# Reshaping a minibinder for a Micromonospora anti-sigma factor antagonist

Target, an anti-sigma factor antagonist from Micromonospora: MGERSDRIDVQVSVGDKVVQVRVAGEVDIATVAAFRSALWSAPARPVVQLELSGLRLLSAAGVRTLLAAHLRIRARGGELVLVDPTPVVARVLRATGLHRVMPILEPARVVEAARRPVPADLIGAARRPPAAPDGLVLAA

Starting minibinder, 78 residues in three helices: DEDLEDFFWFFFEEFEFDEFEDDDEDEAFREFDQALKKVFKALKKKLKKNGELTDEILKKFFKAFEKALEIFIKAYDQ

In silico complex, binder last:
């Protein structure tokens, strides 16, 4: 019970136009206060990127906190972008419908988009580099 | 799906604490919380009747959750 509140790590990196917030561990009722505090501490920027690659669990309390953060960031002229969710978290984001509220950038998007181009695909895949990482795609 | 079942059980645990803060900033967000409370009560009844979590209950949960989100988004965008 108490030790679960110590199972989260949130790091904030502030740039000129982008705030990057990296969260690792678990977000649930016991840890959500730390998660919220870090998100609320971020200065206003046009983009807040929440990097989720280390997040193993996102509960309903976490989803609610993301909604509140979305509203706050939008009110301050920014946009919250979710980046690189783990498979578990990605399923939750899709099942709850949160993928319709804020953009989700997937790590595999760059690789998979690049590898689907061609009739040459039928015979031997022509090398075709991915489009520059435009960064915004929803995983199926 | 074990991942979605875990989310469901965490949802129940969290609502039993009644831990949703009352520092919410606007009415649309409170409507979302109230919609989730309605979902919680309905599903608790189904679980008691069923005795176990079924795929049917899980699908209804996520559909209801998604609908609550949609209501919130529409109210906020007004």
């Amino acid at each position: 019970m108490g030790e679960r509140s110590d199972r989260i790590d949130v790091q904030v990196s502030v740039g000129d136009k982008v705030v990057q917030v990296r969260v690792a561990g678990e977000v649930d009722i016991a840890t959500v206060a730390a998660f919220r505090s870090a998100l609320w501490s971020a200065p206003a920027r046009p983009v807040v990127q929440l990097e989720l690659s280390g997040l193993r669990l996102l509960s309903a309390a976490g989803v609610r906190t993301l909604l509140a953060a979305h509203l706050r960031i939008r009110a301050r002229g920014g946009e919250l972008v979710l980046v690189d969710p783990t498979p578990v978290v990605a399923r939750v984001l899709r099942a709850t419908g949160l993928h319709r509220v804020m953009p989700i950038l997937e790590p595999a998007r760059v690789v998979e988009a690049a590898r689907r181009p061609v009739p040459a695909d039928l015979i031997g895949a022509a090398r075709r580099p991915p489009a520059a990482p435009d960064g915004l795609v929803l995983a199926a | 799906d074990e991942d979605l079942e875990d989310f469901f059980w965490f949802f129940f645990e969290e609502f039993e604490f009644d831990e949703f803060e009352d520092d919410d900033e606007d009415e649309a967000f409170r409507e979302f919380d109230q919609a989730l409370k309605k979902v919680f009560k309905a599903l608790k009844k189904k679980l008691k009747k069923n005795g176990e979590l079924t795929d049917e209950i899980l699908k209804k949960f996520f559909k209801a959750f998604e609908k609550a989100l949609e209501i919130f988004i529409k109210a906020y965008d007004q």

The site centred on a largely nonpolar target surface formed by Val63, Leu67, Leu71, Val92, Ala95 and Thr96, bordered by Arg64, Arg91 and Arg100. All structures, and all verdicts on whether a change strengthened, weakened or maintained binding, came from computation rather than measurement. Below, residues belong to the binder unless identified as the target's, and the working design means the best one so far.

## Glu14→Ile/Glu21→Val

Judged against the starting design, the Glu14→Ile/Glu21→Val variant's predicted hold was far looser. In helix 1, Glu14 had hydrogen-bonded to target Ser59 and the backbone of target Ile29 and Ala61. Isoleucine lay against target Ala60, Ala61 and Arg64 but could not supply those bonds, a likely cost. Val21, in a loop, only grazed target Arg64.

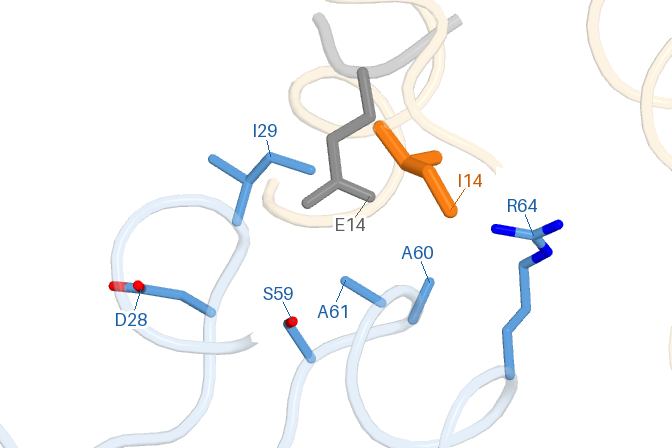
Glu14→Ile near target Ile29, Ser59 and Ala61, with the old side chain gray, the new one orange and target residues blue. Dashes in these pictures mark polar contacts in a single prediction; only those that persist from model to model count as bonds in the text.

## Phe7→His/Glu19→Arg/Asp33→Tyr/Glu66→Met

Predicted affinity following Phe7→His/Glu19→Arg/Asp33→Tyr/Glu66→Met turned out far lower, with no reliable bound structure. Phe7 had covered a broad patch including target Val63 and Val92, probably a poor home for polar histidine. The changes also removed the acids that had paired with target Arg64 and Arg100.

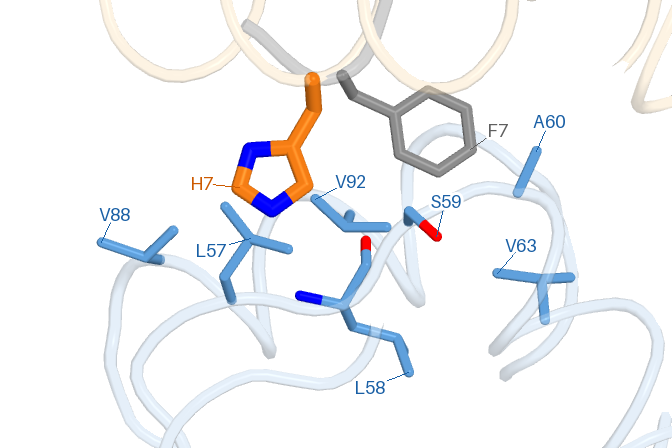
Phe7→His, overlaid on the earlier pose, near target Val63 and Val92.

## Glu66→Gln

The Glu66→Gln change boosted predicted affinity and entered the working design. In helix 3, Glu66 had formed a salt bridge with target Arg100. Glutamine instead hydrogen-bonded to the backbone of target Ala95 and nestled against target Thr96 and Gly97. Unlike a carboxylate, its amide can donate a hydrogen bond to a backbone carbonyl, which plausibly explained the gain.

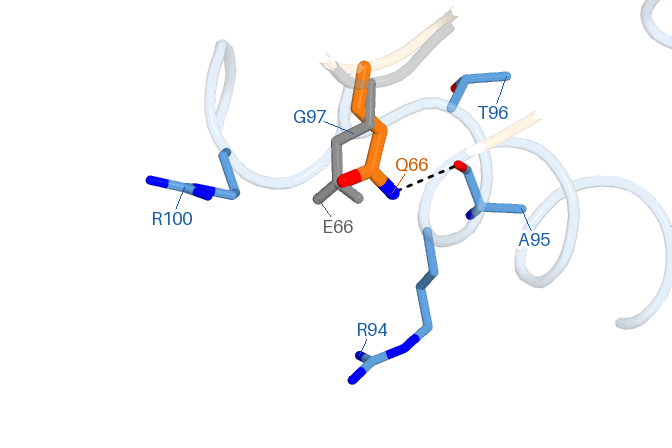
Glu66→Gln near target Ala95, Thr96, Gly97 and Arg100.

## Leu4→Ile/Phe62→Ile

With Leu4→Ile/Phe62→Ile, modelled binding went down sharply. In helix 1, Ile4 kept target Arg91 and Ala95 but lost target Val92. In helix 3, Phe62 had covered target Ala95 and Thr96, whereas isoleucine scarcely reached the alanine. Shape and reach seemed to matter beyond nonpolar character.

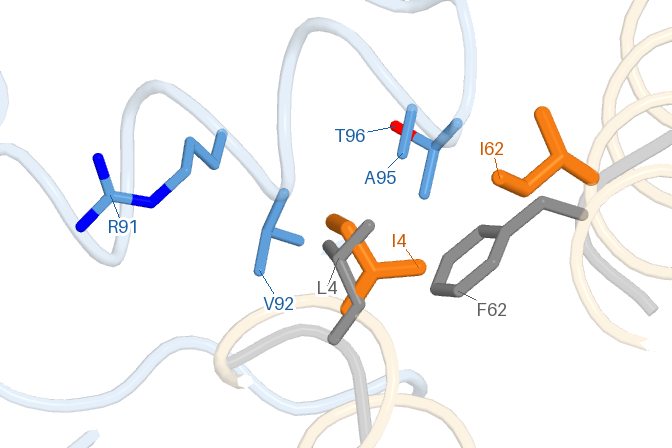
Leu4→Ile/Phe62→Ile near target Arg91, Val92, Ala95 and Thr96.

## Asp23→Gln/Glu70→Leu

Against the working design, the Asp23→Gln/Glu70→Leu variant's predicted hold was neither appreciably firmer nor looser, and it was not kept. Loop position 23 made no lasting contact either way, and Leu70 gave up only a glancing touch on target Arg100.

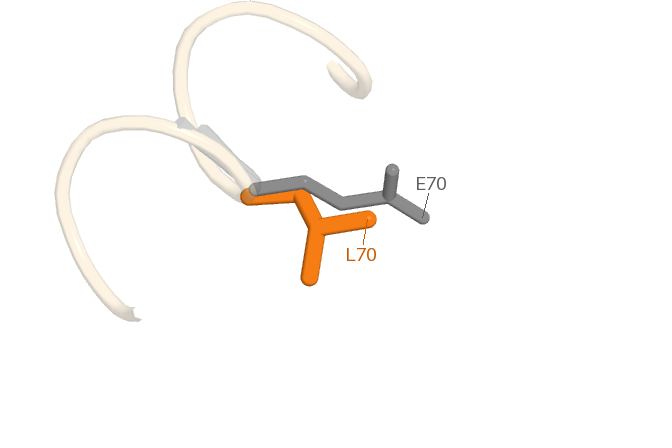
Glu70→Leu, with the old binder overlaid on the new pose.

## Leu4→Ile/Phe7→Ala/Asp26→Gly/Tyr76→Glu

Computed affinity after Leu4→Ile/Phe7→Ala/Asp26→Gly/Tyr76→Glu came out lower, and the binder shifted. Ala7 barely reached the patch that phenylalanine had filled, Ile4 retained only target Arg91, and position 26 stayed out of contact. Glu76 added a hydrogen bond to target His70 and a salt bridge to target Arg74, apparently too little to offset the lost packing.

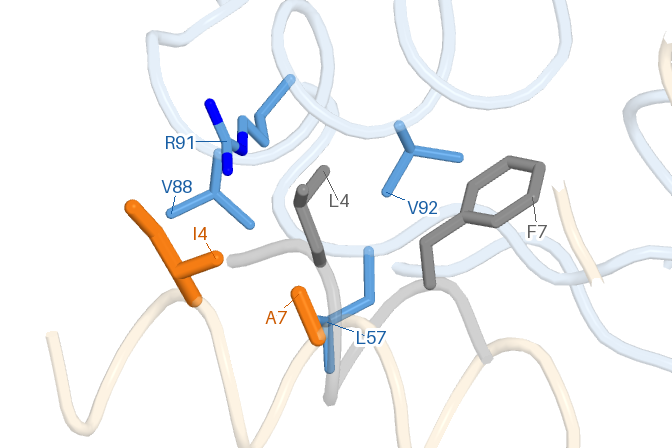
Phe7→Ala/Leu4→Ile near target Arg91 and Val92, with the old binder overlaid on the new pose.

## Asp23→Met/Lys37→Arg

The Asp23→Met/Lys37→Arg changes left predicted affinity about the same and were not adopted. Neither original residue had a steady target partner. Met23 merely brushed target Arg36, Arg64 and Thr65, while Arg37 preserved a positive charge outside the interface.

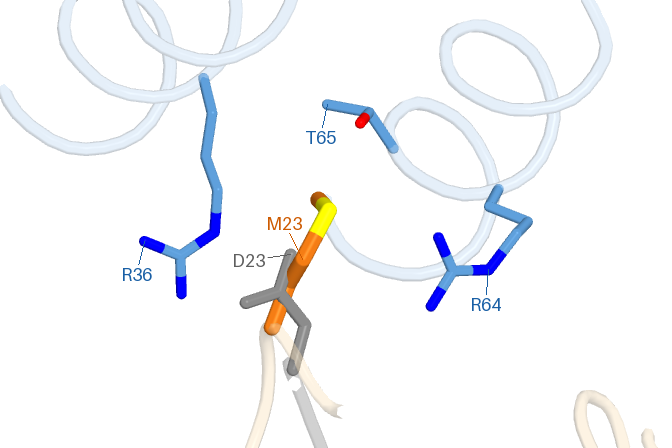
Asp23→Met near target Arg36, Arg64 and Thr65, with the old binder overlaid on the new pose.

## Phe15→Tyr/Ala64→Gln/Tyr76→Met/Asp77→Leu

With Phe15→Tyr/Ala64→Gln/Tyr76→Met/Asp77→Leu, predicted binding went up, and all four changes were carried forward. Phe15 had lacked a steady contact, but tyrosine, with its added hydroxyl, lay against target Arg64 and hydrogen-bonded to it. At the end of helix 3, flexible Met76 kept tyrosine's contact with target Leu71 and added target His70. The binder's Gln64 and Leu77 made no lasting contacts. Tyr15 and Met76 were thus the likeliest contributors, though neither was tested alone.

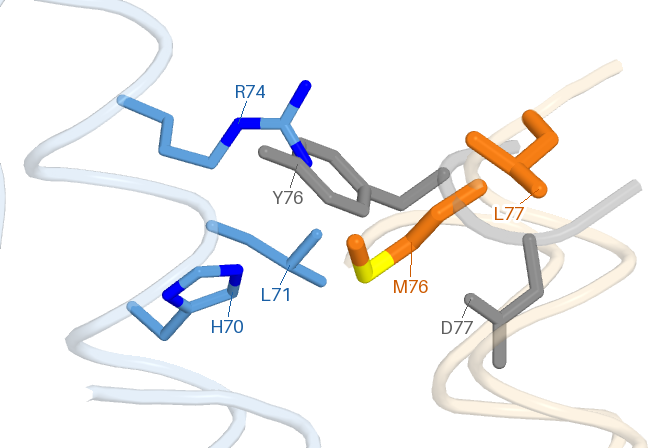
Tyr76→Met/Asp77→Leu near target His70, Leu71 and Arg74.

## Ile57→Glu/Ala68→Val

The Ile57→Glu/Ala68→Val variant's modelled hold was far looser than the new working design's. Neither helix 3 position engaged the target before or after, yet the binder shifted and Asp1 lost its salt bridge to target Arg91. Added charge and bulk may have disturbed packing between the binder's own helices.

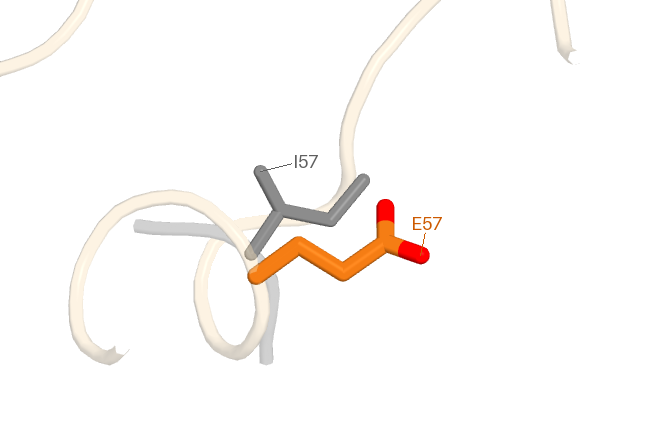
Ile57→Glu, with the old binder overlaid on the new pose.

## Phe11→Tyr/Phe32→Tyr/Phe62→Val/Ile73→Gly

Predicted affinity following Phe11→Tyr/Phe32→Tyr/Phe62→Val/Ile73→Gly proved far lower, and the binder could not be placed confidently. Phe11 and Phe32 had touched target Ala60 and Leu67, respectively, nonpolar side chains that offer a hydroxyl no partner. The smaller Val62 and Gly73 probably sacrificed packing around target Ala95 and Val101, and glycine also tends to destabilize helices.

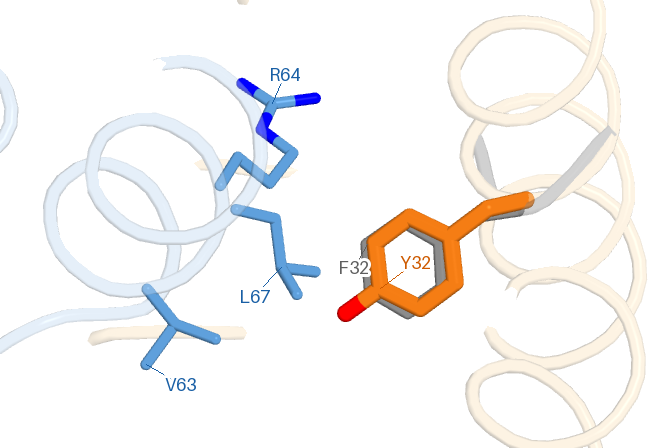
Phe32→Tyr near target Val63, Arg64 and Leu67.

## Phe10→Leu/Leu47→Ile/Gly51→Val/Ile73→Tyr

The Phe10→Leu/Leu47→Ile/Gly51→Val/Ile73→Tyr changes severely compromised predicted affinity and moved the binder. Phe10 had spanned target Asp28, Leu57 and Ser59, of which leucine kept only Leu57. Ile73 had rested on target Arg100 and Val101, but tyrosine just skimmed the arginine. Positions 47 and 51 remained outside the interface, though replacing a loop glycine may have strained the fold.

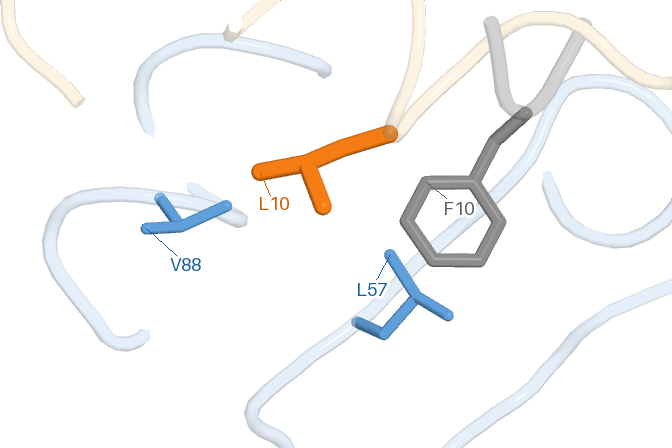
Phe10→Leu near target Leu57 and Val88, with the old binder overlaid on the new pose.

## Glu13→Leu/Asp26→Thr/Phe29→Trp/Phe62→Met

With Glu13→Leu/Asp26→Thr/Phe29→Trp/Phe62→Met, computed binding went down. Trp29 in helix 2 still met target Arg64, Leu67 and Ala68, Met62 also kept its predecessor's partners, and position 13 still had none. However, Thr26 lost target Leu71, and Tyr15 lost its hydrogen bond to target Arg64, perhaps disturbed by the bulkier tryptophan.

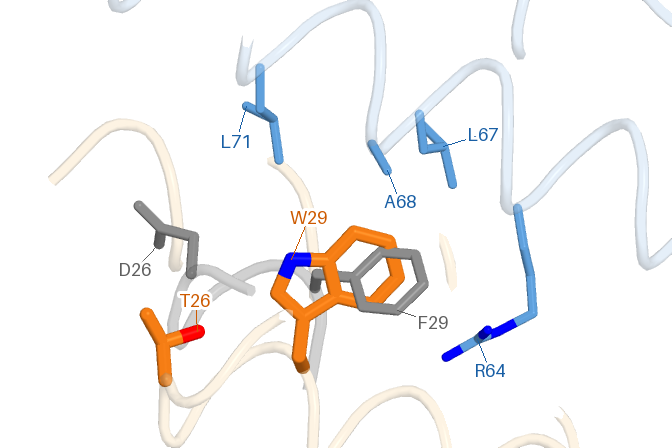
Phe29→Trp/Asp26→Thr near target Arg64, Leu67, Ala68 and Leu71.

## Leu4→Glu/Leu58→Val

Compared with the working design, the Leu4→Glu/Leu58→Val variant's expected hold was far looser, and no dependable complex emerged. Leu4 had lain against target Arg91 and Ala95, so nonpolar packing may have been worth more than a charge near that arginine. The binder's Leu58 had no steady target contact but may have supported the fold.

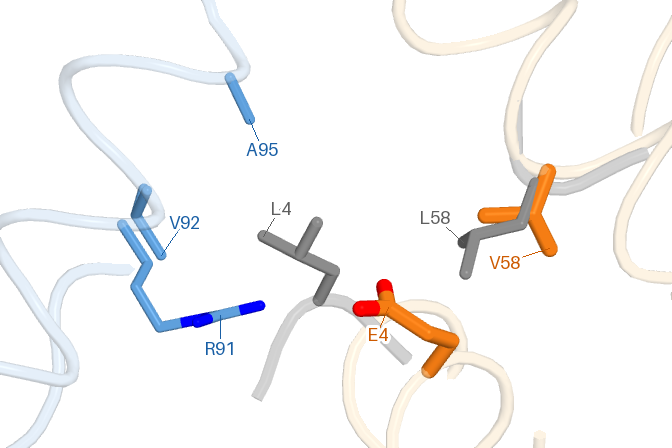
Leu4→Glu/Leu58→Val, overlaid on the earlier pose, with target Arg91, Val92 and Ala95.

## Asp3→Glu/Phe62→Met

Modelled affinity after Asp3→Glu/Phe62→Met turned out far lower, leaving the binder's placement uncertain. In helix 1, Asp3 had touched target Val88 and paired with target Arg91. Losing the Phe62 ring from target Ala95 and Thr96 may have hurt, but the contacts did not explain so large a drop.

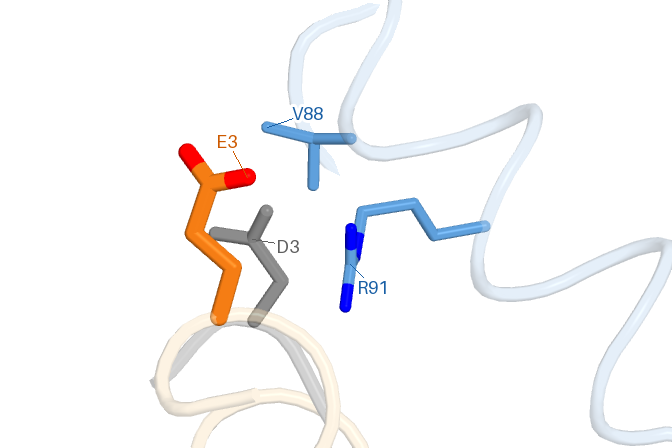
Asp3→Glu, overlaid on the earlier pose, near target Val88 and Arg91.

## Glu13→Ser/Tyr15→Glu/Glu25→Ala/Leu69→Tyr

The Glu13→Ser/Tyr15→Glu/Glu25→Ala/Leu69→Tyr changes greatly reduced predicted affinity and gave no trustworthy pose. Leu69 had fitted among target Leu67, Gly97, Leu98 and Val101, where tyrosine was possibly too large. The Tyr15 ring and hydroxyl beside target Arg64 were also removed, while Glu13 and Glu25 had no steady contacts to lose.

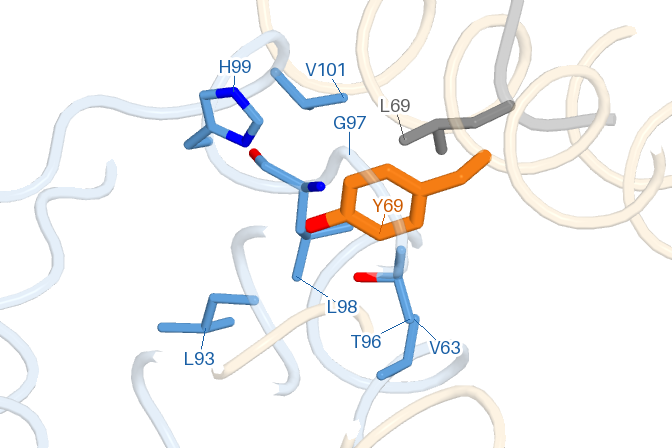
Leu69→Tyr, overlaid on the earlier pose, near target Gly97, Leu98 and Val101.

## Asp1→Gly/Glu25→Gln

With Asp1→Gly/Glu25→Gln, predicted binding fell steeply, and the bound arrangement was unresolved. Asp1 had formed a salt bridge with target Arg91, whereas loop residue Glu25 had no stable partner. Losing that bridge, or negative charge facing an arginine-rich site, could have been responsible.

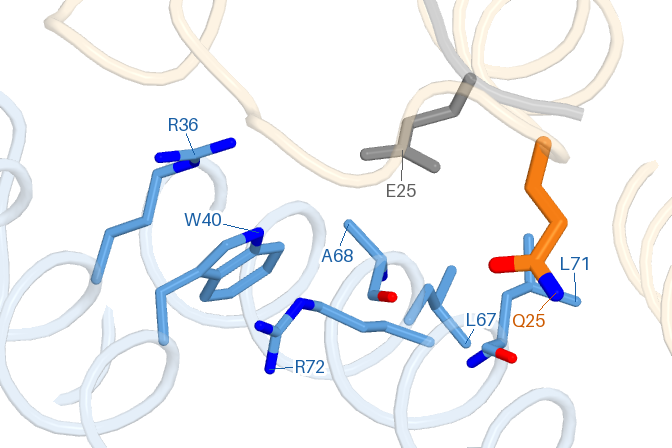
Glu25→Gln, overlaid on the earlier pose, near target Arg36, Leu71 and Arg72.

## Leu4→Phe/Asp33→Ser

The Leu4→Phe/Asp33→Ser variant's computed hold was far looser than the working design's, with no convincing placement. Phenylalanine may have crowded leucine's space by target Arg91 and Ala95, and neutral serine in helix 2 could not replace Asp33's salt bridge to target Arg64.

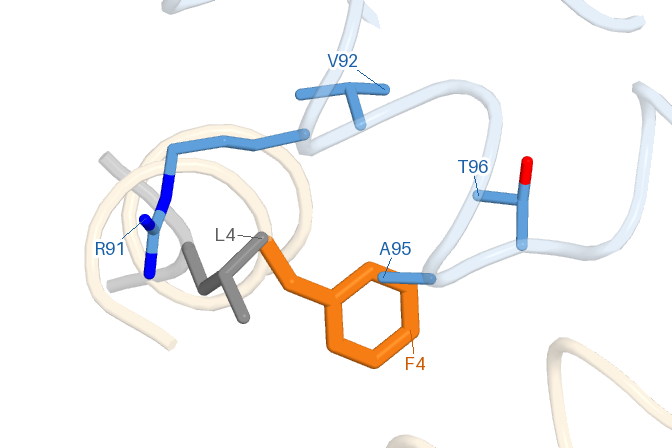
Leu4→Phe, overlaid on the earlier pose, near target Arg91, Val92 and Ala95.

## Asp3→Glu/Asp24→Glu

Predicted affinity following Asp3→Glu/Asp24→Glu turned out higher, and both changes joined the working design. Each lengthened a side chain while preserving its charge. Glu3 kept target Val88 but lost the salt bridge to target Arg91, and loop position 24, previously unengaged, just brushed target Ala68 and Leu71. These contacts did not explain the gain. Asp3→Glu had fared badly alongside Phe62→Met, a reminder that a pair's outcome need not reflect each member.

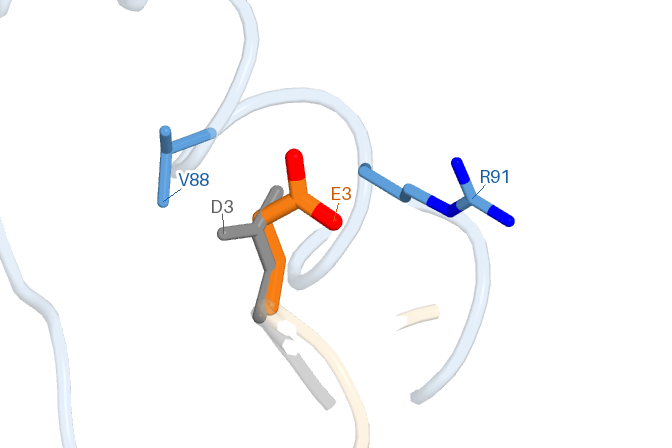
Asp3→Glu near target Val88 and Arg91.

## Phe12→Ala/Glu14→Gln

The Phe12→Ala/Glu14→Gln changes heavily compromised predicted affinity and yielded no reliable complex. Glu14 had hydrogen-bonded to target Ser59 and the backbone of target Ile29, Ala60 and Ala61, a cluster probably better served by a carboxylate than a neutral amide. Phe12 had no steady target contact but may have stabilized the binder.

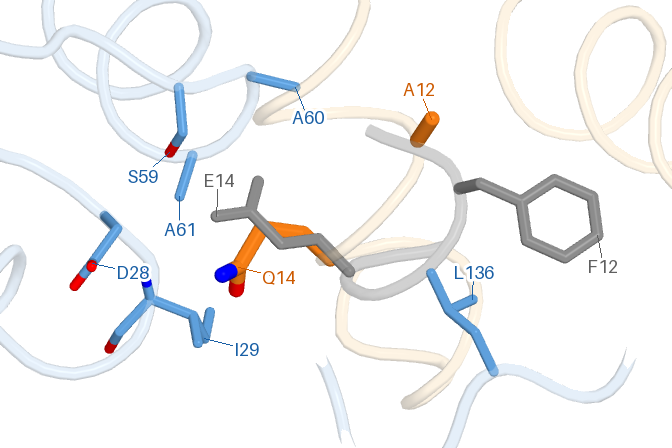
Glu14→Gln/Phe12→Ala, overlaid on the earlier pose, with target Ile29, Ser59, Ala60 and Ala61.

## The final design and what the target wants

The best design carried Asp3→Glu/Phe15→Tyr/Asp24→Glu/Ala64→Gln/Glu66→Gln/Tyr76→Met/Asp77→Leu. Its interface was confidently modelled, and its predicted binding was far better than the starting design's.

Final sequence: DEELEDFFWFFFEEYEFDEFEDDEEDEAFREFDQALKKVFKALKKKLKKNGELTDEILKKFFKQFQKALEIFIKAMLQ

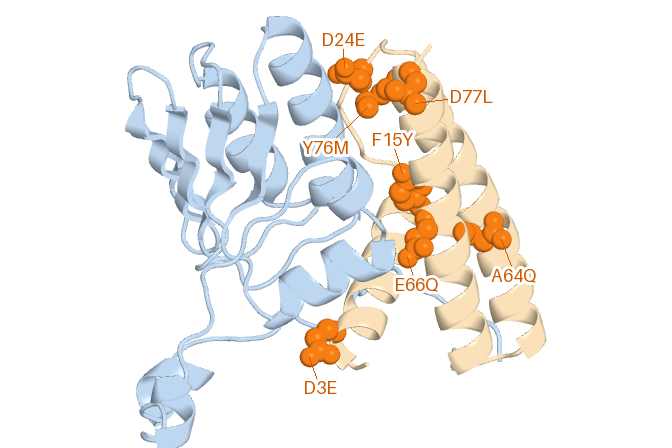
The final complex, with the target pale blue, the binder pale orange and changed side chains as orange spheres.

The predictions favored a closely fitted nonpolar face: aromatic rings at 7, 10 and 62 over the target surface from Leu57 across to Thr96, Phe29 and Phe32 on target Leu67, and aliphatic side chains at 4, 69 and 73. Around it, they favored glutamate at 14 and glutamine at 66 for backbone hydrogen bonds, tyrosine at 15 by target Arg64, methionine at 76 on target Leu71, and acids at 1 and 33 facing target Arg91 and Arg64.

They disfavored variants that shrank, reshaped or added polarity to the central packing residues, removed the acids at 1, 14 or 33, or risked disturbing the binder's fold. Only Glu66→Gln was tested alone, so the other preferences remained inferences from grouped changes.